# Designing a minibinder against Oceanobacillus YvlB

The binder covers a largely hydrophobic surface where helices and loops meet a sheet with an exposed edge strand, with charged residues along one rim. This surface belongs to the target, a YvlB N-terminal domain-containing protein from Oceanobacillus. All structures and binding effects described here are computed, not measured.

Target sequence: MREDIRKIIESVKQGNLDVDEASQLIEALKTEPKSNNTADYLKKSLRIDIESATREDVHVKIPIKMVKTMLKLGSNLMDKIPASVHYSSEIDMNVVIHAIDNEIEGTIIEVDSNKGDVIVISIK

Starting binder: SLFLFFALAALAAEGPEIFFDVAKEIAEHMPNKEELLREVERMRRNLPPEEELIEFAYKILNSGLAELYNSNGELMTAKEFEEFTKYFRRIFQ

Folding the sequences together gives this model.
């Protein structure tokens, strides 16, 4: 069994990843090859594309190196930030974290919001 | 993670001391950290209007943290960023 798939399955067993999130990540592994080395992967970007029927589209591009930095900062700072400004979402960031840990590229998450927006998260 | 710098814009309205603490931590990891840290200290001593704090949050973002593009494929202005952060909170809350 592939090591990256095994890690996903173990995360589900430990309760750190739900079945739907694991399925999305495994589908990403099937359709996109793993990067050849870590230095090349760090030059890629996380992309968040928000398409709305009623508002302007938004396209976000974040270097993977900066995503890793922000994940470290976020874990250290969440206790200091008031709950009134915390974001919660239908998107589980654990899926993104696992994709980065396994150096996966391509489309990671595609969801429809209940407000008519389409959100696509990818690594290219 | 990604939501941290969007939270920074919201903090401008709710807690200026917390805003500066978070901005300082992010600035320490930016390529232009010395310039950003000097601006944090200046603003802490003489608190500017909320709009200027939001512009500063966007400056941190534009310092290599992320690129935000509008529907025309152009980088967002600071005003577009402010409106987007309000909309983004609605989507993800």
């Amino acid at each position: 069994m592939r090591e990256d798939i095994r890690k996903i399955i173990e995360s589900v067993k430990q309760g750190n990843l739900d079945v739907d999130e694991a399925s999305q990540l495994i589908e990403a592994l099937k359709t996109e090859p793993k990067s050849n080395n870590t230095a090349d992967y760090l030059k890629k970007s996380l992309r968040i594309d928000i398409e709305s029927a009623t508002r302007e589209d938004v396209h976000v591009k974040i270097p993977i190196k900066m995503v890793k930095t922000m994940l470290k900062l976020g874990s250290n700072l969440m206790d200091k930030i008031p709950a009134s400004v915390h974001y919660s979402s239908e998107i589980d960031m654990n899926v993104v974290i696992h994709a980065i840990d396994n150096e996966i590229e391509g489309t990671i998450i595609e969801v429809d919001s209940n407000k008519g927006d389409v959100i696509v998260i990818s690594i290219k | 993670s990604l939501f941290l710098f969007f939270a920074l814009a919201a903090l401008a309205a709710e807690g200026p001391e917390i805003f500066f603490d978070v901005a300082k931590e992010i600035a320490e990891h930016m390529p232009n950290k010395e310039e950003l840290l000097r601006e944090v200290e200046r603003m802490r001593r003489n608190l500017p209007p909320e709009e200027e704090l939001i512009e500063f949050a966007y400056k941190i973002l534009n310092s290599g943290l992320a690129e935000l593009y509008n529907s025309n494929g152009e980088l967002m202005t600071a005003k577009e960023f402010e409106e987007f952060t309000k909309y983004f909170r609605r989507i993800f809350q």

Changes always refer to the binder. Each design is built on the best so far, called the working design, and compared with it.

## E83R

Binder E83, in helix 5, has no steady target contact. What happens if its charge is reversed?

Prediction: The design scores below the starting binder. R83 forms a salt bridge with target E56, but binder A10 loses target V85. An exposed ion pair competes with water and may be worth little.

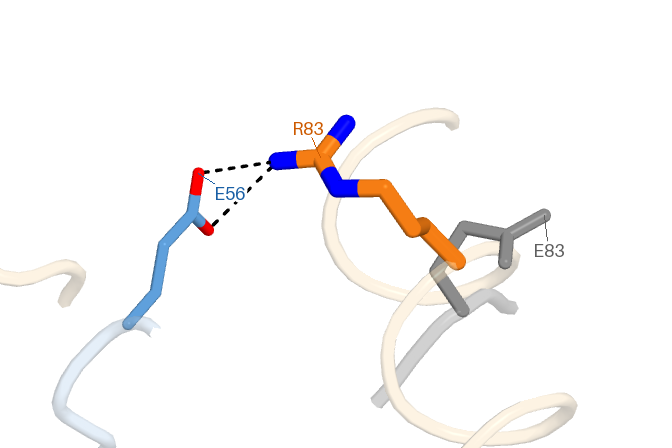
E83R beside target E56, with the old side chain gray, the new one orange and target residues blue. Dashes in these pictures mark polar contacts in a single prediction; the text counts only contacts that most of the models share.

## F5M, F84M, R89L and R90M

Binder F5 rests on target I62, and F84 on target I50 and V58. Binder R89 hydrogen-bonds to the target's S84 backbone and touches its Y87, while R90 sits near the like charges of target R55 and K115. Can flexible, nonpolar side chains serve here?

Prediction: Computed binding goes down sharply, and no reliable complex emerges. Lost aromatic packing may outweigh any relief from repulsion, though the changes cannot be separated.

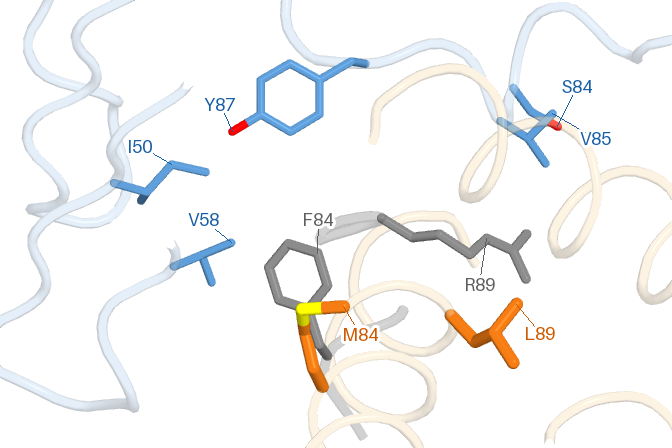
F84M and R89L with target I50, V58, S84, V85 and Y87.

## A66G and Q93N

Binder A66, in the loop before the binder's strand, touches target I62. The terminal Q93 pairs its backbone with target S88. What does shortening both do?

Prediction: The design is predicted to bind much worse, and its placement is uncertain. Glycine may loosen the entry to the strand, but either change could be responsible.

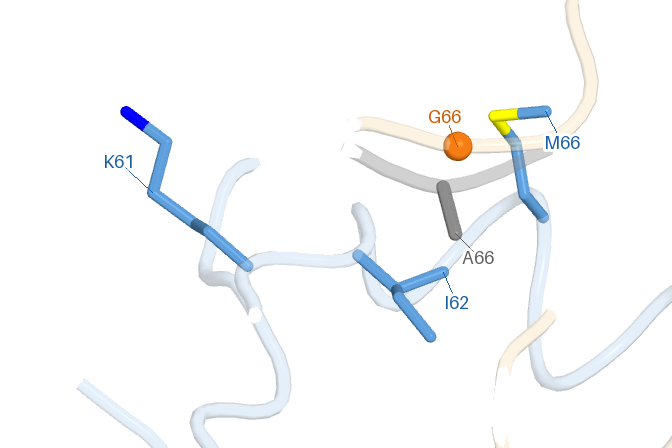
A66G near target K61, I62 and M66.

## V40S and A66G

Binder V40, in helix 3, makes no lasting target contact. How does serine there combine with glycine in place of A66, which touches target I62?

Prediction: The modelled interaction gets far weaker, with no dependable pose. Suspicion falls on the recurring A66G, although V40S could disturb the binder's own fold.

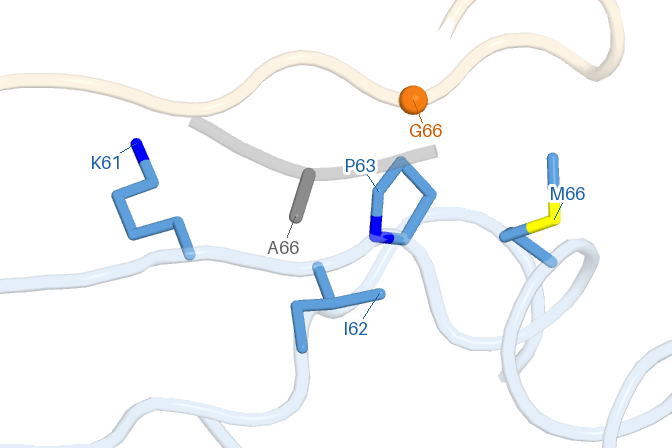
A66G with target K61, I62, P63 and M66.

## F3Y, F5L, G64A and Y87A

Binder F3 lies against target Y87 and S89, F5 meets target I62, and G64 grazes target P63 and M66. The binder's own Y87 leans on target R55 and hydrogen-bonds to target D117. What follows from changing them together?

Prediction: This design scores far below the working design and cannot be placed with confidence. Alanine cannot bond to target D117, which is one possible cause among several.

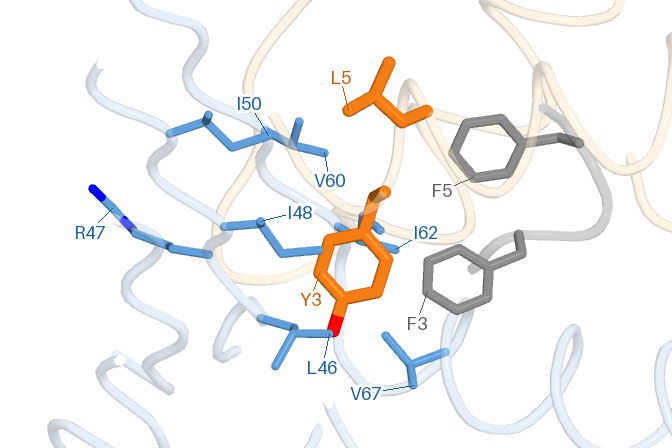
F3Y and F5L laid onto the earlier pose, near target I48, I50, V60, I62 and V67.

## F88I

Binder F88, in helix 5, touches target I50 and Y87. Does its ring matter?

Prediction: Computed binding is essentially unchanged, and F88 stays. Isoleucine keeps target Y87 but loses I50, while binder L2 picks up target L46. A smaller hydrophobic residue apparently suffices.

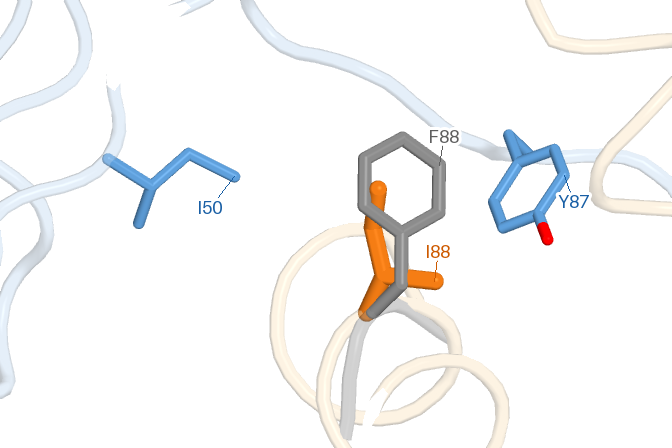
F88I beside target I50 and Y87.

## G64S, F84L, Y87G and F92Q

Binder G64 brushes target P63 and M66, F84 covers target I50 and V58, and Y87 meets target R55 and D117. Binder F92 lies on target Y87, S89 and I91, with backbone bonds to S88 and S89. How does the design fare without these rings and with serine at 64?

Prediction: It is predicted to bind far worse, with no trustworthy arrangement. Helix 5 probably loses too much packing, and glycine may also destabilize it.

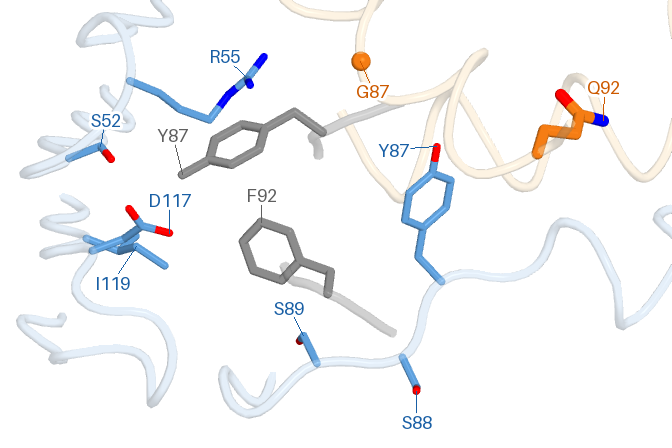
F92Q and Y87G laid onto the earlier pose, near target R55, Y87, S88, S89 and D117.

## L65G

Binder L65, in the loop before the strand, sits against target M66 and M70. What if its side chain is removed?

Prediction: The modelled interaction gets stronger, and this becomes the working design. G65 only skims target K61 and P63, but binder F5 now reaches target M66, and L2 trades target I48 for L46 and V67. Glycine may relax the turn or make room for the binder's N-terminal residues.

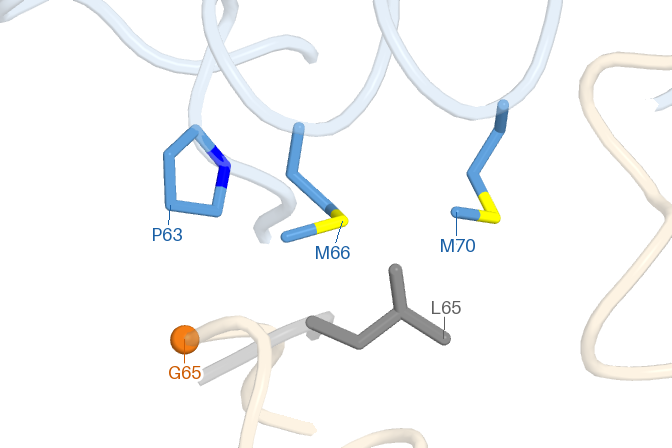
L65G near target P63, M66 and M70.

## F3M, E14T, Y87F and R90F

Binder F3 touches target Y87, and E14 hydrogen-bonds to target S84 while contacting V85. Binder Y87 meets target R55 and bonds to D117, and R90 grazes target K115. Is a less polar set an advantage?

Prediction: Computed binding goes down. M3, F87 and F90 keep similar neighbours, but the bonds to target S84 and D117 disappear, as does binder F92's backbone bond to target S88. Those losses plausibly contribute.

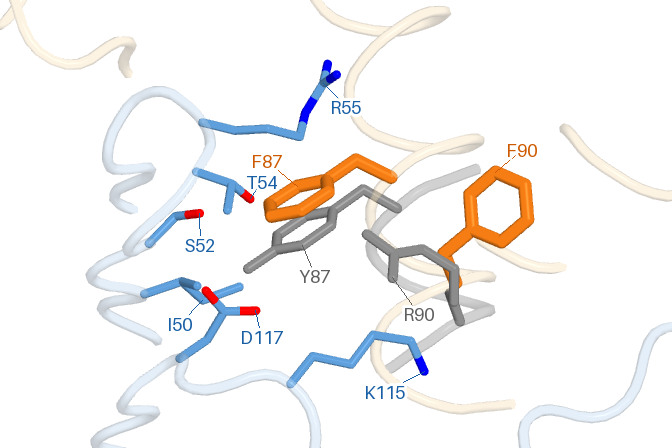
Y87F and R90F near target R55, K115 and D117.

## I60V

Binder I60, in helix 4, has no steady contact with the target. Does trimming it register?

Prediction: The design scores about level with the working design, so I60 stays. Valine also stays clear of the target, and contact shifts elsewhere seem to amount to little.

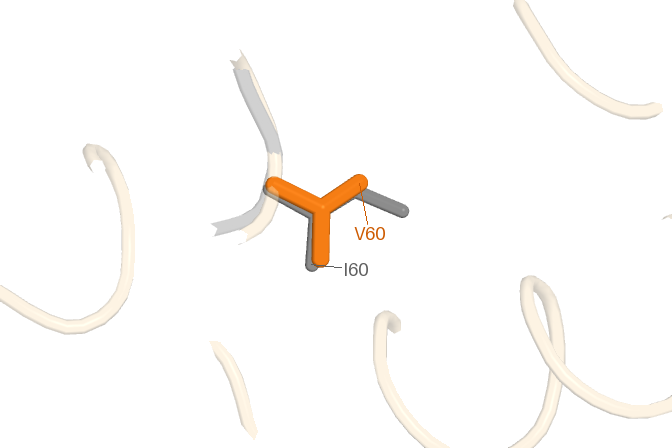
I60V, with no target residue close enough to draw.

## Q93N

In the working design, binder Q93 only brushes target S88. What does asparagine do on its own?

Prediction: The modelled interaction holds steady, and the change is set aside. N93 hydrogen-bonds to the target's S88 backbone, perhaps too exposed to help. This adds to the suspicion that A66G drove the earlier paired loss.

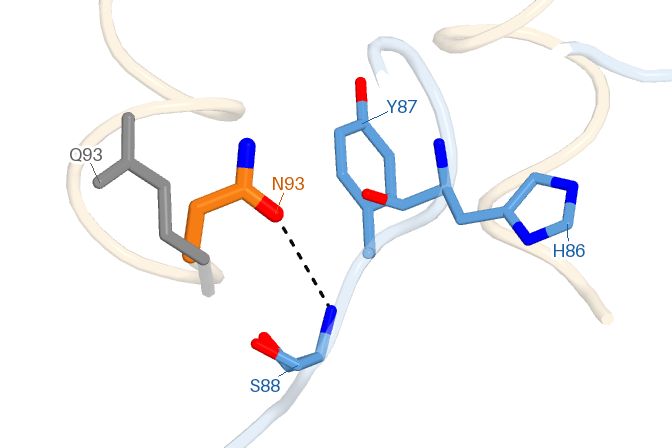
Q93N beside target H86, Y87 and S88.

## L8F, Y87R, R90E and Q93N

Binder L8, in helix 1, lacks a steady target contact. Binder Y87 meets target R55 and D117, while R90 and Q93 graze target K115 and S88 respectively. What comes of enlarging L8, rearranging the charges and shortening Q93?

Prediction: The design is predicted to bind better, and all its changes enter the working design. R87 makes a salt bridge with target D117 and bonds to the E56 backbone, despite lying against the positive R55. E90 pairs with target R55 and K115. F8 has no steady contact and N93 only light ones, so charge matching is the likeliest explanation, though it is not isolated.

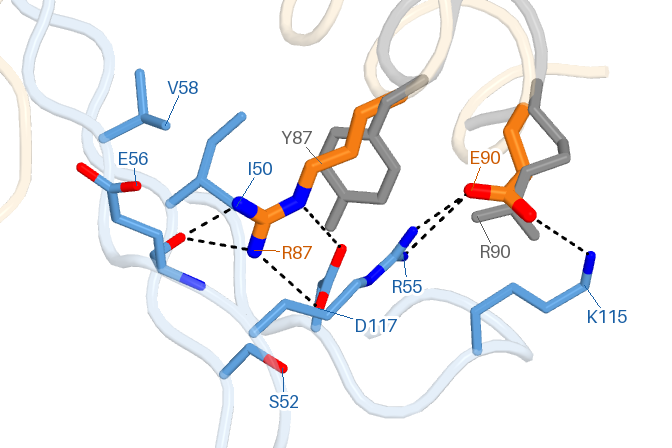
Y87R and R90E with target R55, E56, K115 and D117.

## A66D

Binder A66 now lightly touches target K61, I62, P63 and M66. Would aspartate suit this spot?

Prediction: Computed binding drops steeply, and the pose becomes unreliable. Despite the nearby lysine, the surroundings are mostly nonpolar. Together with the glycine designs, this suggests that the loop depends on alanine's small nonpolar side chain.

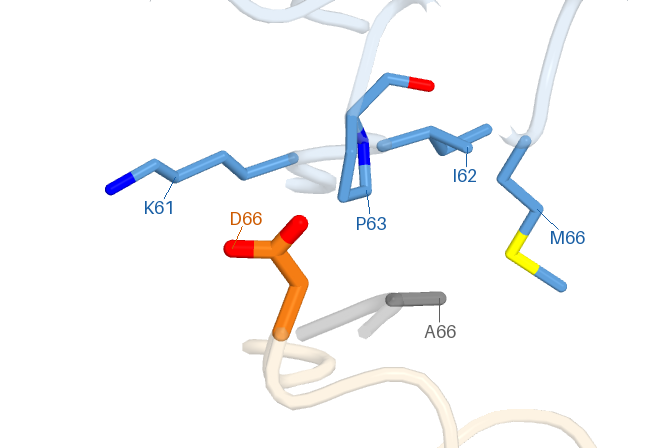
A66D laid onto the earlier pose, near target K61, I62, P63 and M66.

## S1P and L68F

Binder S1 skims target M78, D92 and M93, and L68, on the strand, rests on target V60. What do rings do at these positions?

Prediction: This design scores above the working design and replaces it. P1 settles against target M93, N94 and I97, F68 keeps target V60, and binder L4 gains a backbone bond to target M70. Proline may seat the N-terminus more firmly, though F68 could share the credit.

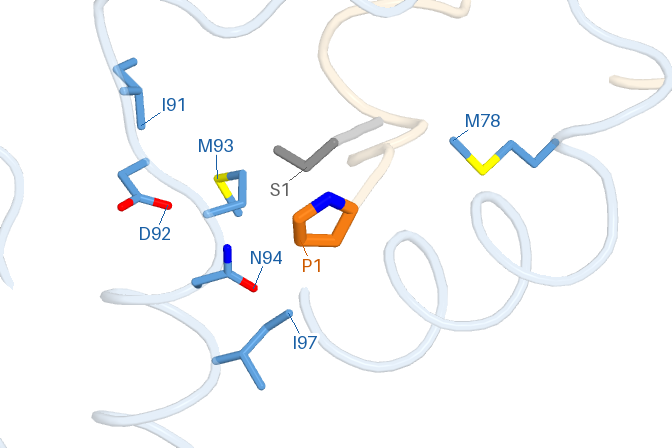
S1P near target M78, D92, M93, N94 and I97.

## F3M, L4I, A7F and F92H

Binder F3 now nestles among target I62, V67, M70, L71 and M93. Binder L4 touches target M70 and L73, with a backbone bond to M70. Binder A7 meets target V85, and F92 meets target Y87. How does reshaping these contacts turn out?

Prediction: The modelled interaction gets much weaker. M3 merely grazes target M93, and I4 keeps only its packing on target M70. F7 shifts to target I81, and H92 to target S88 and S89. Binder P1 also loses target N94 and I97, so the N-terminus has probably come partly unseated.

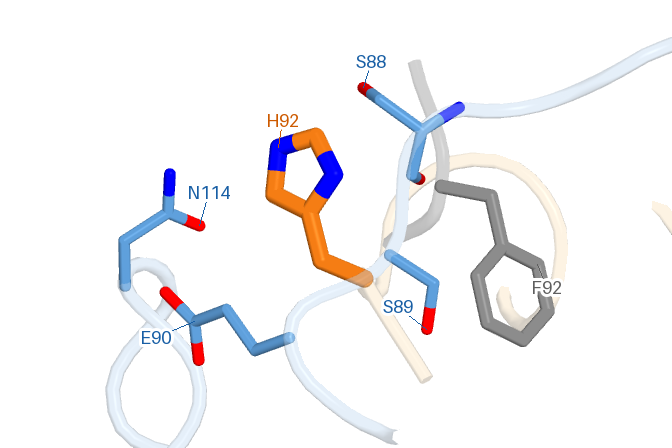
F92H near target S88, S89 and E90, with the old binder laid onto the new pose.

## F5W, E25M, Y69E and R87Q

Binder F5 fits among target V60, I62, M66 and M70, and E25 touches target L77. Binder Y69 meets target H59 through both backbone and side chain. Binder R87 engages target R55, E56 and D117. What is the effect of replacing them all?

Prediction: The design scores far below the working design. W5 retains only target I62 and M70, M25 moves to target N76 and K80, and E69 keeps just the backbone bond. Q87 loses the salt bridge and the bond to target E56. Poorer fit and lost charge pairing may both matter.

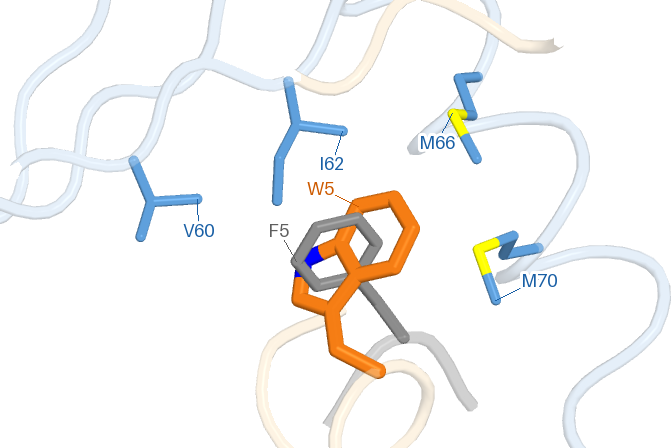
F5W with target V60, I62, M66 and M70.

## What this target wants

The best design carries S1P, L8F, L65G, L68F, Y87R, R90E and Q93N. It is predicted to bind far better than the start, with a confidently modelled interface.

Final binder: PLFLFFAFAALAAEGPEIFFDVAKEIAEHMPNKEELLREVERMRRNLPPEEELIEFAYKILNSGGAEFYNSNGELMTAKEFEEFTKRFREIFN

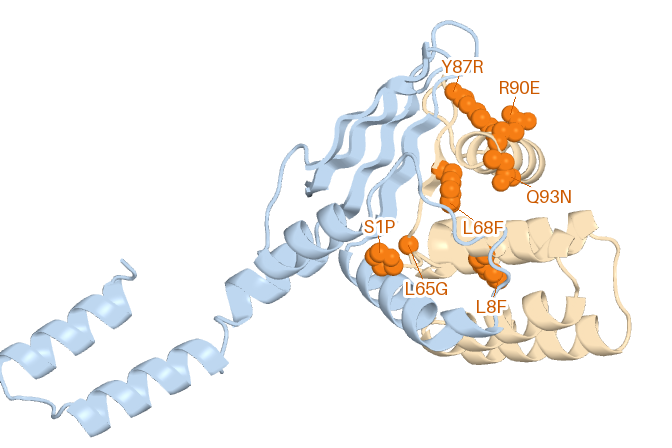
The final complex, with the target pale blue, the binder pale orange and side chains that differ from the start as orange spheres.

The predictions favor a hydrophobic binder N-terminus: proline at 1 against target M93 and I97, leucine at 2 and 4, and phenylalanine at 3 and 5 around target I62 and M70. Binder residues 67, 69 and 71 pair their backbones with target K61, H59 and D57, while F68 and F84 cover target V58, V60 and I50 between them. The loop leading into that strand does best with glycine at 65 and alanine at 66.

At the charged rim, the predictions favor binder R87 toward target D117 and E90 toward target R55, while binder positions 60, 88 and 93 tolerate the conservative changes tried. They argue against aspartate, and probably glycine, at 66. They also discourage removing several interface rings at once, or giving position 87 a side chain that cannot bond to target D117, although that evidence comes from combined changes.